Client: A phenylalanine on a strand of my target, a bacterial L,D-TPase catalytic domain-containing protein, sits amid the site for this nanobody.

Target: MASANITLNARKNCPRAPHQGCWGSTAFGFLKFGSHTVPVTASGNRSYNMDVTLKASDCYLNKRSTEFNVDMPYAVGPIEWKTGVYVHQYPMMCSAGCIHLNPGDARAFHDWVKQNAPVRLIVKSTF

Starting nanobody: QVQLQESGGGLVQAGGSLRLSCAVSGSSFIILLTDWYRQAPGKQRELVASLEVYGPTNYADSVKGRFTITRDNAKNTVYLQMNSLKPEDTAVYYCHALVLILGEEPTIEDYWGQGTQVTVSS

A model of the two together, with the target as the first chain:
Amino acid sequence: MASANITLNARKNCPRAPHQGCWGSTAFGFLKFGSHTVPVTASGNRSYNMDVTLKASDCYLNKRSTEFNVDMPYAVGPIEWKTGVYVHQYPMMCSAGCIHLNPGDARAFHDWVKQNAPVRLIVKSTF
Amino acid sequence: QVQLQESGGGLVQAGGSLRLSCAVSGSSFIILLTDWYRQAPGKQRELVASLEVYGPTNYADSVKGRFTITRDNAKNTVYLQMNSLKPEDTAVYYCHALVLILGEEPTIEDYWGQGTQVTVSS
């Protein structure tokens, strides 16, 4: 089974008014998949501890989040079912819960998961 | 290892302009955000401008409309364009970067330059 890992291990204050109402903290980290390591951002206002098995049907060209009222291009998930948390393309800024990737990286991860499914994804924060 | 090297400081008359540069060098890294800070004598270091990858810029209120932070990704260099300079802008200016260090055990680390003096005479 192919695997991928997200580690979130830094936080910085985010004084901007991000789209999803996250005002206090941006979490920074990285995603490892295949031979790639790419930067990610997430919410600095919560912790992450997920271990999920992703199927090809968990990969979307676009997914509409009703909880956050936003489009999520190249979404992979949910990685937290009850809260609707996904990994997807978005500007590298804080979120209410989702994990953000840069445009090229989001497509690369989406396509890699779809091609290699089932994929085990582990997500951990040090906070 | 990552190193930040500032340049472009100096003496300028009030109303003048300077452009600061911060060259980021090293091996196997990705810049996550870059900032400029400044420290005047007897004061605490303060954030002047912040630039996140693909994100919006952020500026201290005292410099909004006068200072512009930009980045040249090909050169891994960050710039602070300072226009309409005032004597109260006199300070040592520091470049800061948050960086993803690639490798077998990736890490996210803060790096600082050594500072460049900006002096604005009336």

Consultant: That is target F28, numbering each chain sequentially rather than by an antibody scheme. Binder L32 and L33 in CDR1 and L98 and I108 in CDR3 gather around it. Every structure and binding outcome here is a computed prediction, not a measurement. Each mutant is compared with the parent, the best design so far.

Client: If the binder carried I30D, would it bind more strongly?

Consultant: No, binding is predicted to weaken. In CDR1, I30 rests on target P39; with aspartate, the binder has no reliable placement. A charge probably suits that nonpolar ring poorly.

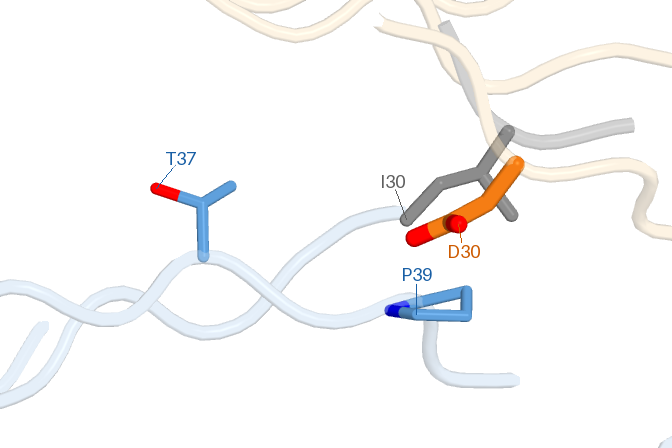
I30D near target T37 and P39, with the old side chain gray, the new one orange and target residues blue. Dashes in these pictures mark polar contacts in a single prediction; the text goes by what most predictions agree on, which may be fewer bonds.

Client: I'm tempted to drop L100F. Would I miss a better binder?

Consultant: No, predicted binding declines sharply. L100 in CDR3 lies against target F30 and P39, and the mutant finds no convincing fit. Phenylalanine is also hydrophobic, so its bulk or shape is the likely problem.

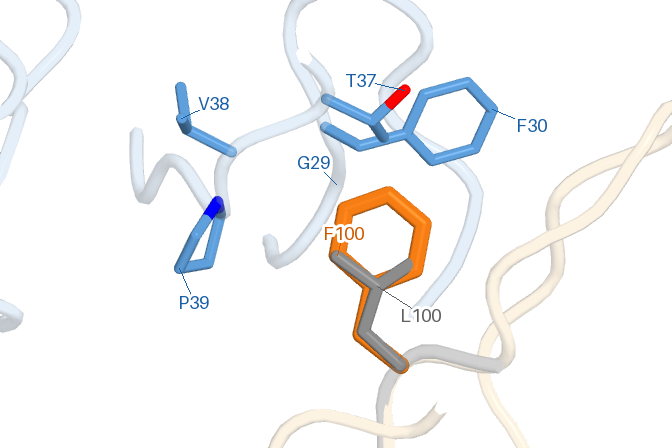
L100F laid onto the parent's pose, near target F30, T37 and P39.

Client: What's the binding outcome of Y54D?

Consultant: A predicted improvement, making this the parent. In CDR2, tyrosine touches target N102. With aspartate the pose shifts: D54 meets target P91 and M92 and hydrogen-bonds to the M92 backbone, which a short polar side chain may approach more easily. Binder E52 gains target T26 and F28, and binder V53 gains M92, while binder L32, L33 and I108 lose some packing.

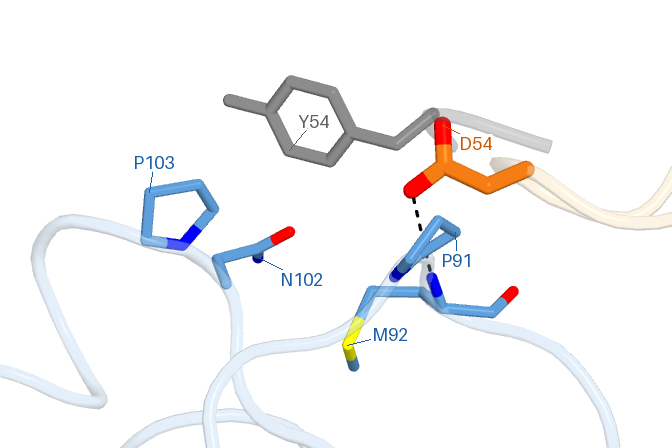
Y54D with target P91, M92 and N102.

Client: Where does L32F stand relative to the parent?

Consultant: About level in predicted binding, so leucine stays. The larger ring keeps target F28 and adds P39 and T41, but binder E52 and V53 lose packing and D54 loses a backbone hydrogen bond. The gains and losses may cancel.

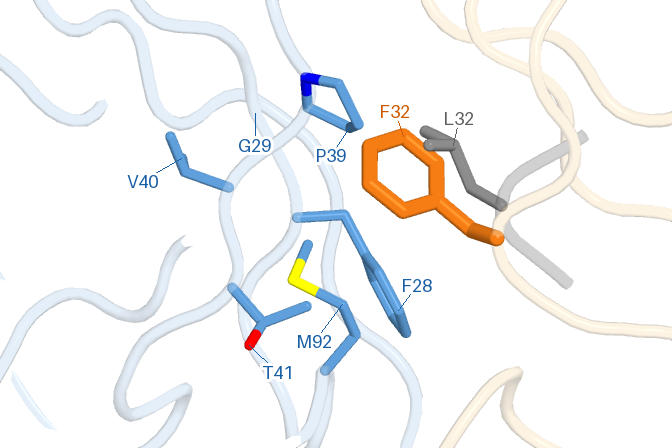
L32F with target F28, P39 and T41.

Client: I'm worried L102N+I108N might wreck binding. Should I be?

Consultant: Yes, binding is predicted to worsen greatly. In CDR3, L102 covers target T37, and I108 covers target N9, G29 and F30. The mutant has no dependable pose. Polar amides probably replace that hydrophobic packing poorly, though neither mutation can be blamed alone.

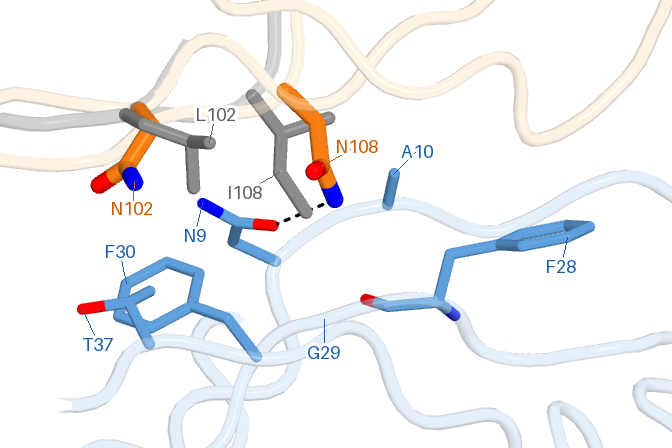
L102N+I108N with target N9, G29, F30 and T37.

Client: Would I30M+P56V strengthen binding?

Consultant: No, it is expected to stay about the same, and neither is kept. Methionine, still nonpolar, preserves the contact with target P39. In CDR2, P56 touches target H19, whereas valine has no lasting partner. CDR3 gains hydrogen bonds to target N9, perhaps offsetting those CDR2 loses.

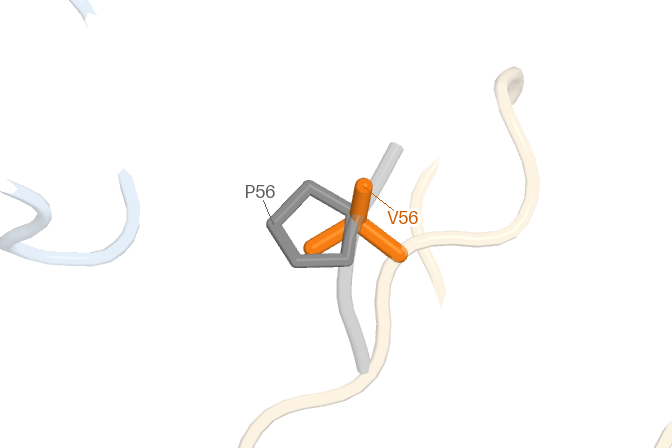
P56V, with the parent laid onto the mutant's pose and no target residue close enough to draw.

Client: Would skipping P56F mean missing a better binder?

Consultant: Yes, it is predicted to bind better and becomes the parent. Position 56 trades target H19 for P15 and R16, both good partners for an aromatic face. Binder E52 and D54 give up some earlier contacts but form salt bridges with R16, so the benefit may combine packing and charge pairing.

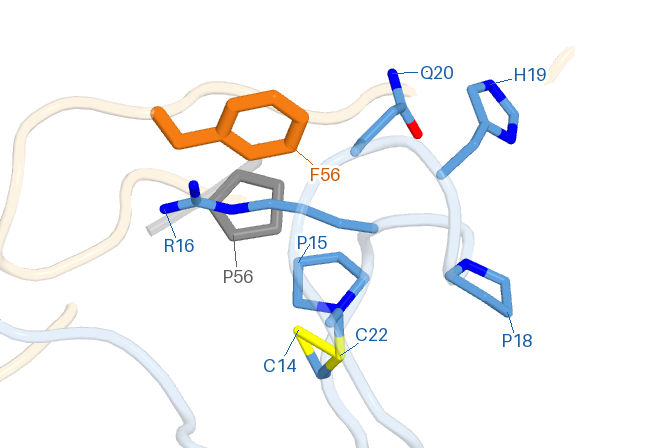
P56F with target P15, R16 and H19.

Client: What does I30L do to binding?

Consultant: No meaningful shift is predicted, so I30 stays. Both isomers lean on target P39, which seems to accept different nonpolar shapes.

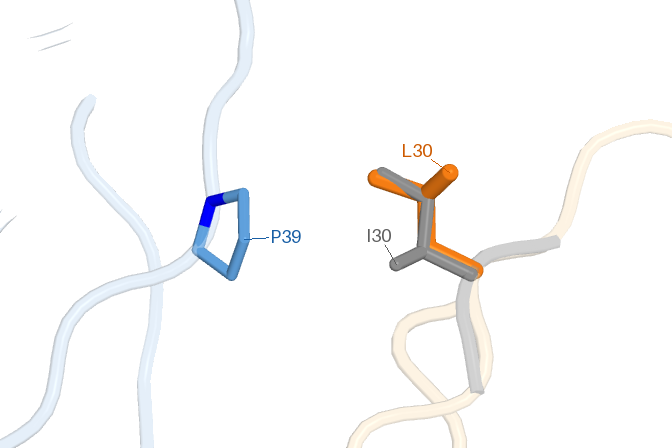
I30L beside target P39.

Client: How does D110E compare with the parent?

Consultant: Level in modelled binding, and it isn't kept. D110 in CDR3 forms a salt bridge with target K12, which the longer glutamate only grazes. That bridge apparently contributes little.

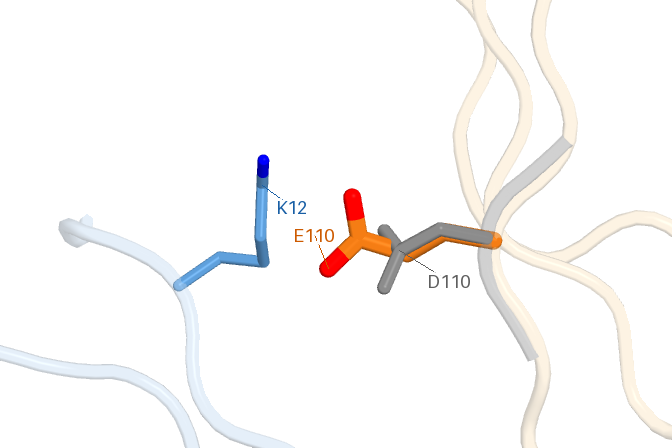
D110E beside target K12.

Client: Should I worry about D54Y?

Consultant: Yes, binding is predicted to worsen. Restoring tyrosine trades the salt bridge with target R16 and packing on P91 for contact with M92 and a hydrogen bond to N102. Binder E52 and F56 also lose R16, suggesting that aspartate helps position the whole loop.

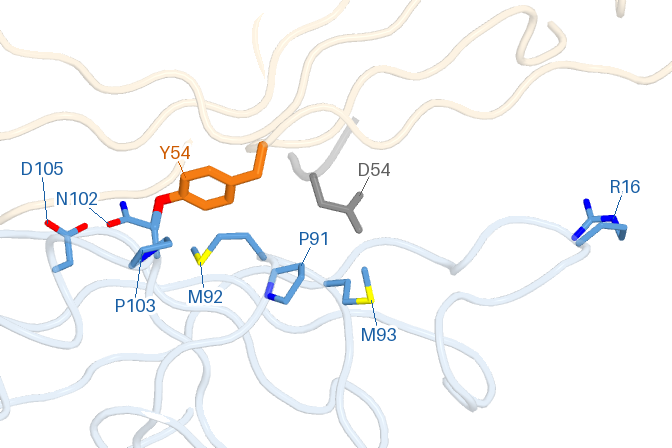
D54Y with target R16, P91, M92 and N102.

Client: If the binder carried L100F+L102S, would it hold on more tightly?

Consultant: No, it is expected to bind far more weakly. The leucines cover target F30, P39 and T37, and the mutant cannot be placed with confidence. L100F alone is already damaging in an earlier parent, so serine's share is unclear.

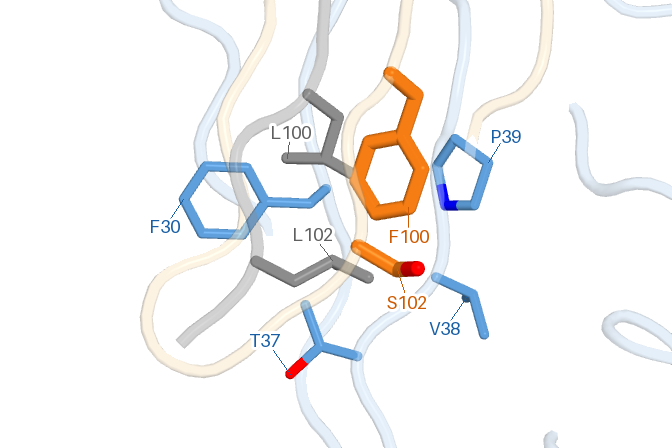
L100F+L102S with target F30, T37 and P39.

Client: Would I lose a better binder by dropping D54Y+I108F?

Consultant: No, drop it; computed binding falls steeply. In the parent, D54 pairs with target R16, and I108 nestles against target N9, A10, F28 and G29. No trustworthy pose emerges for the mutant. The decline exceeds that of D54Y alone, suggesting that a ring at 108 crowds its site.

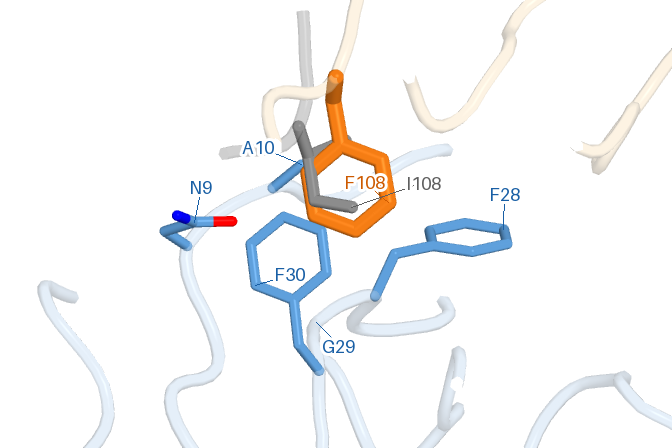
I108F with target N9, A10, F28 and G29.

Client: What's the outcome of D54F+F56P?

Consultant: A large predicted reduction. F54 moves to target N102 and P103, and the restored proline touches target M93 instead of P15 and R16. Binder E52 and position 54 lose their salt bridges to R16. Binder D35 gains one with target K12, apparently too little to compensate.

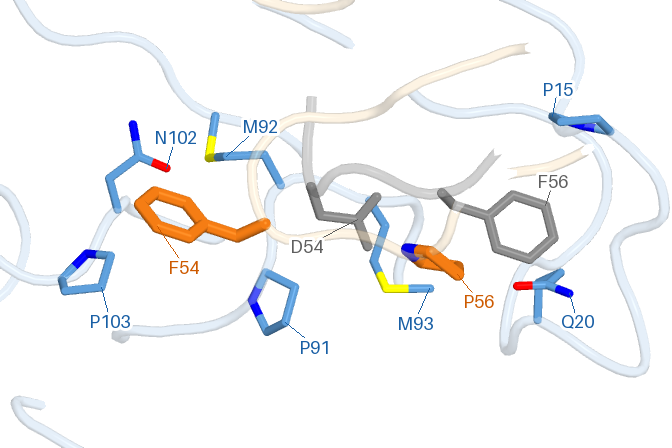
D54F+F56P with target P15, M93, N102 and P103.

Client: Where does D35N+P106A stand?

Consultant: Ahead of the parent in predicted binding, so both carry forward. Binder position 35 has no stable target contact before or after losing its charge. In CDR3, P106 touches target F30, K32 and T37; alanine keeps only F30, which binder I108 now also reaches. These contacts don't clearly explain the gain, and neither mutation can take the credit alone.

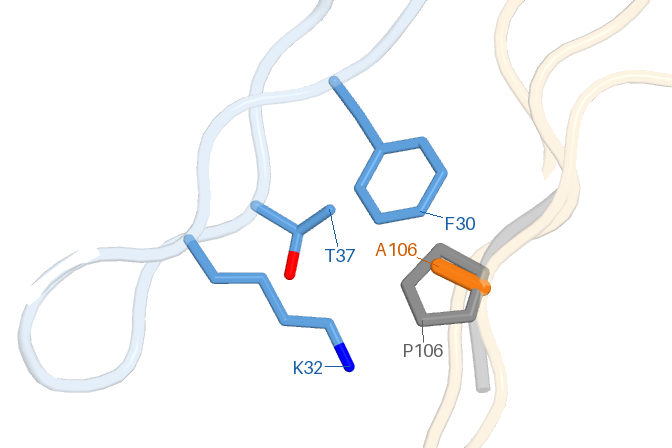
P106A with target F30, K32 and T37.

Client: Might V53P wreck binding?

Consultant: No, it is predicted to enhance it, and it is kept. Valine touches target M92; proline holds that contact and adds target F28. Binder L33 also gains F28, and binder E52 reaches target P15. Proline's rigid ring may steady CDR2 while supplying nonpolar surface.

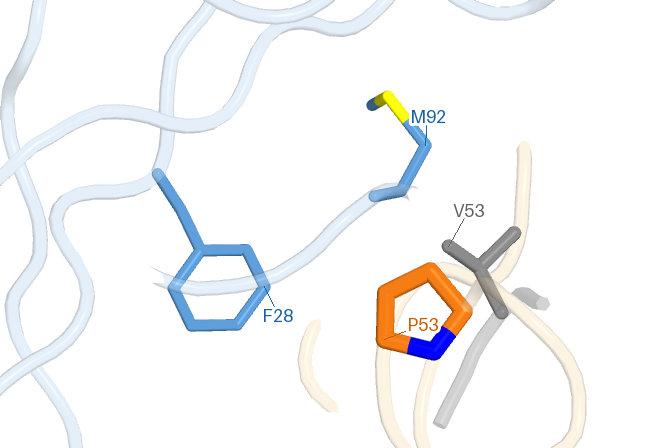
V53P with target F28 and M92.

Client: Which design is best overall?

Consultant: The one carrying D35N+V53P+Y54D+P56F+P106A. It is predicted to bind far better than the start, with a confidently modelled interface.

Its sequence: QVQLQESGGGLVQAGGSLRLSCAVSGSSFIILLTNWYRQAPGKQRELVASLEPDGFTNYADSVKGRFTITRDNAKNTVYLQMNSLKPEDTAVYYCHALVLILGEEATIEDYWGQGTQVTVSS

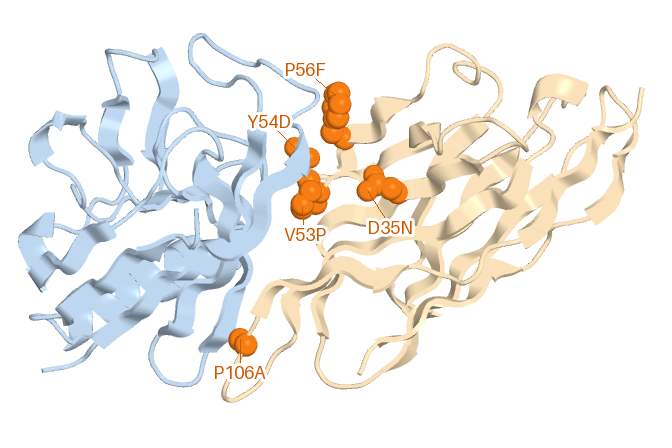
The whole final complex, target pale blue and binder pale orange, with side chains that differ from the start as orange spheres.

Client: So what does this target want from a binder?

Consultant: The predictions favor aliphatic side chains over the target's strands: binder L32, L33, L98 and I108 around target F28, binder L100 on F30 and P39, and binder L102 on T37. CDR3 backbone hydrogen bonds to target N9 and K32 accompany that packing.

Against the target's loops, they favor a CDR2 with acidic E52 and D54 pairing with target R16, an aromatic at 56 on target P15 and R16, and proline at 53 spanning target F28 and M92. Binder N35 and A106 are supported only as a pair.

They argue against aspartate at binder position 30, aromatics at 54, phenylalanine at 100 and probably 108, and making 102 and 108 polar together. Extra bulk at 32 is tolerated but brings no predicted gain.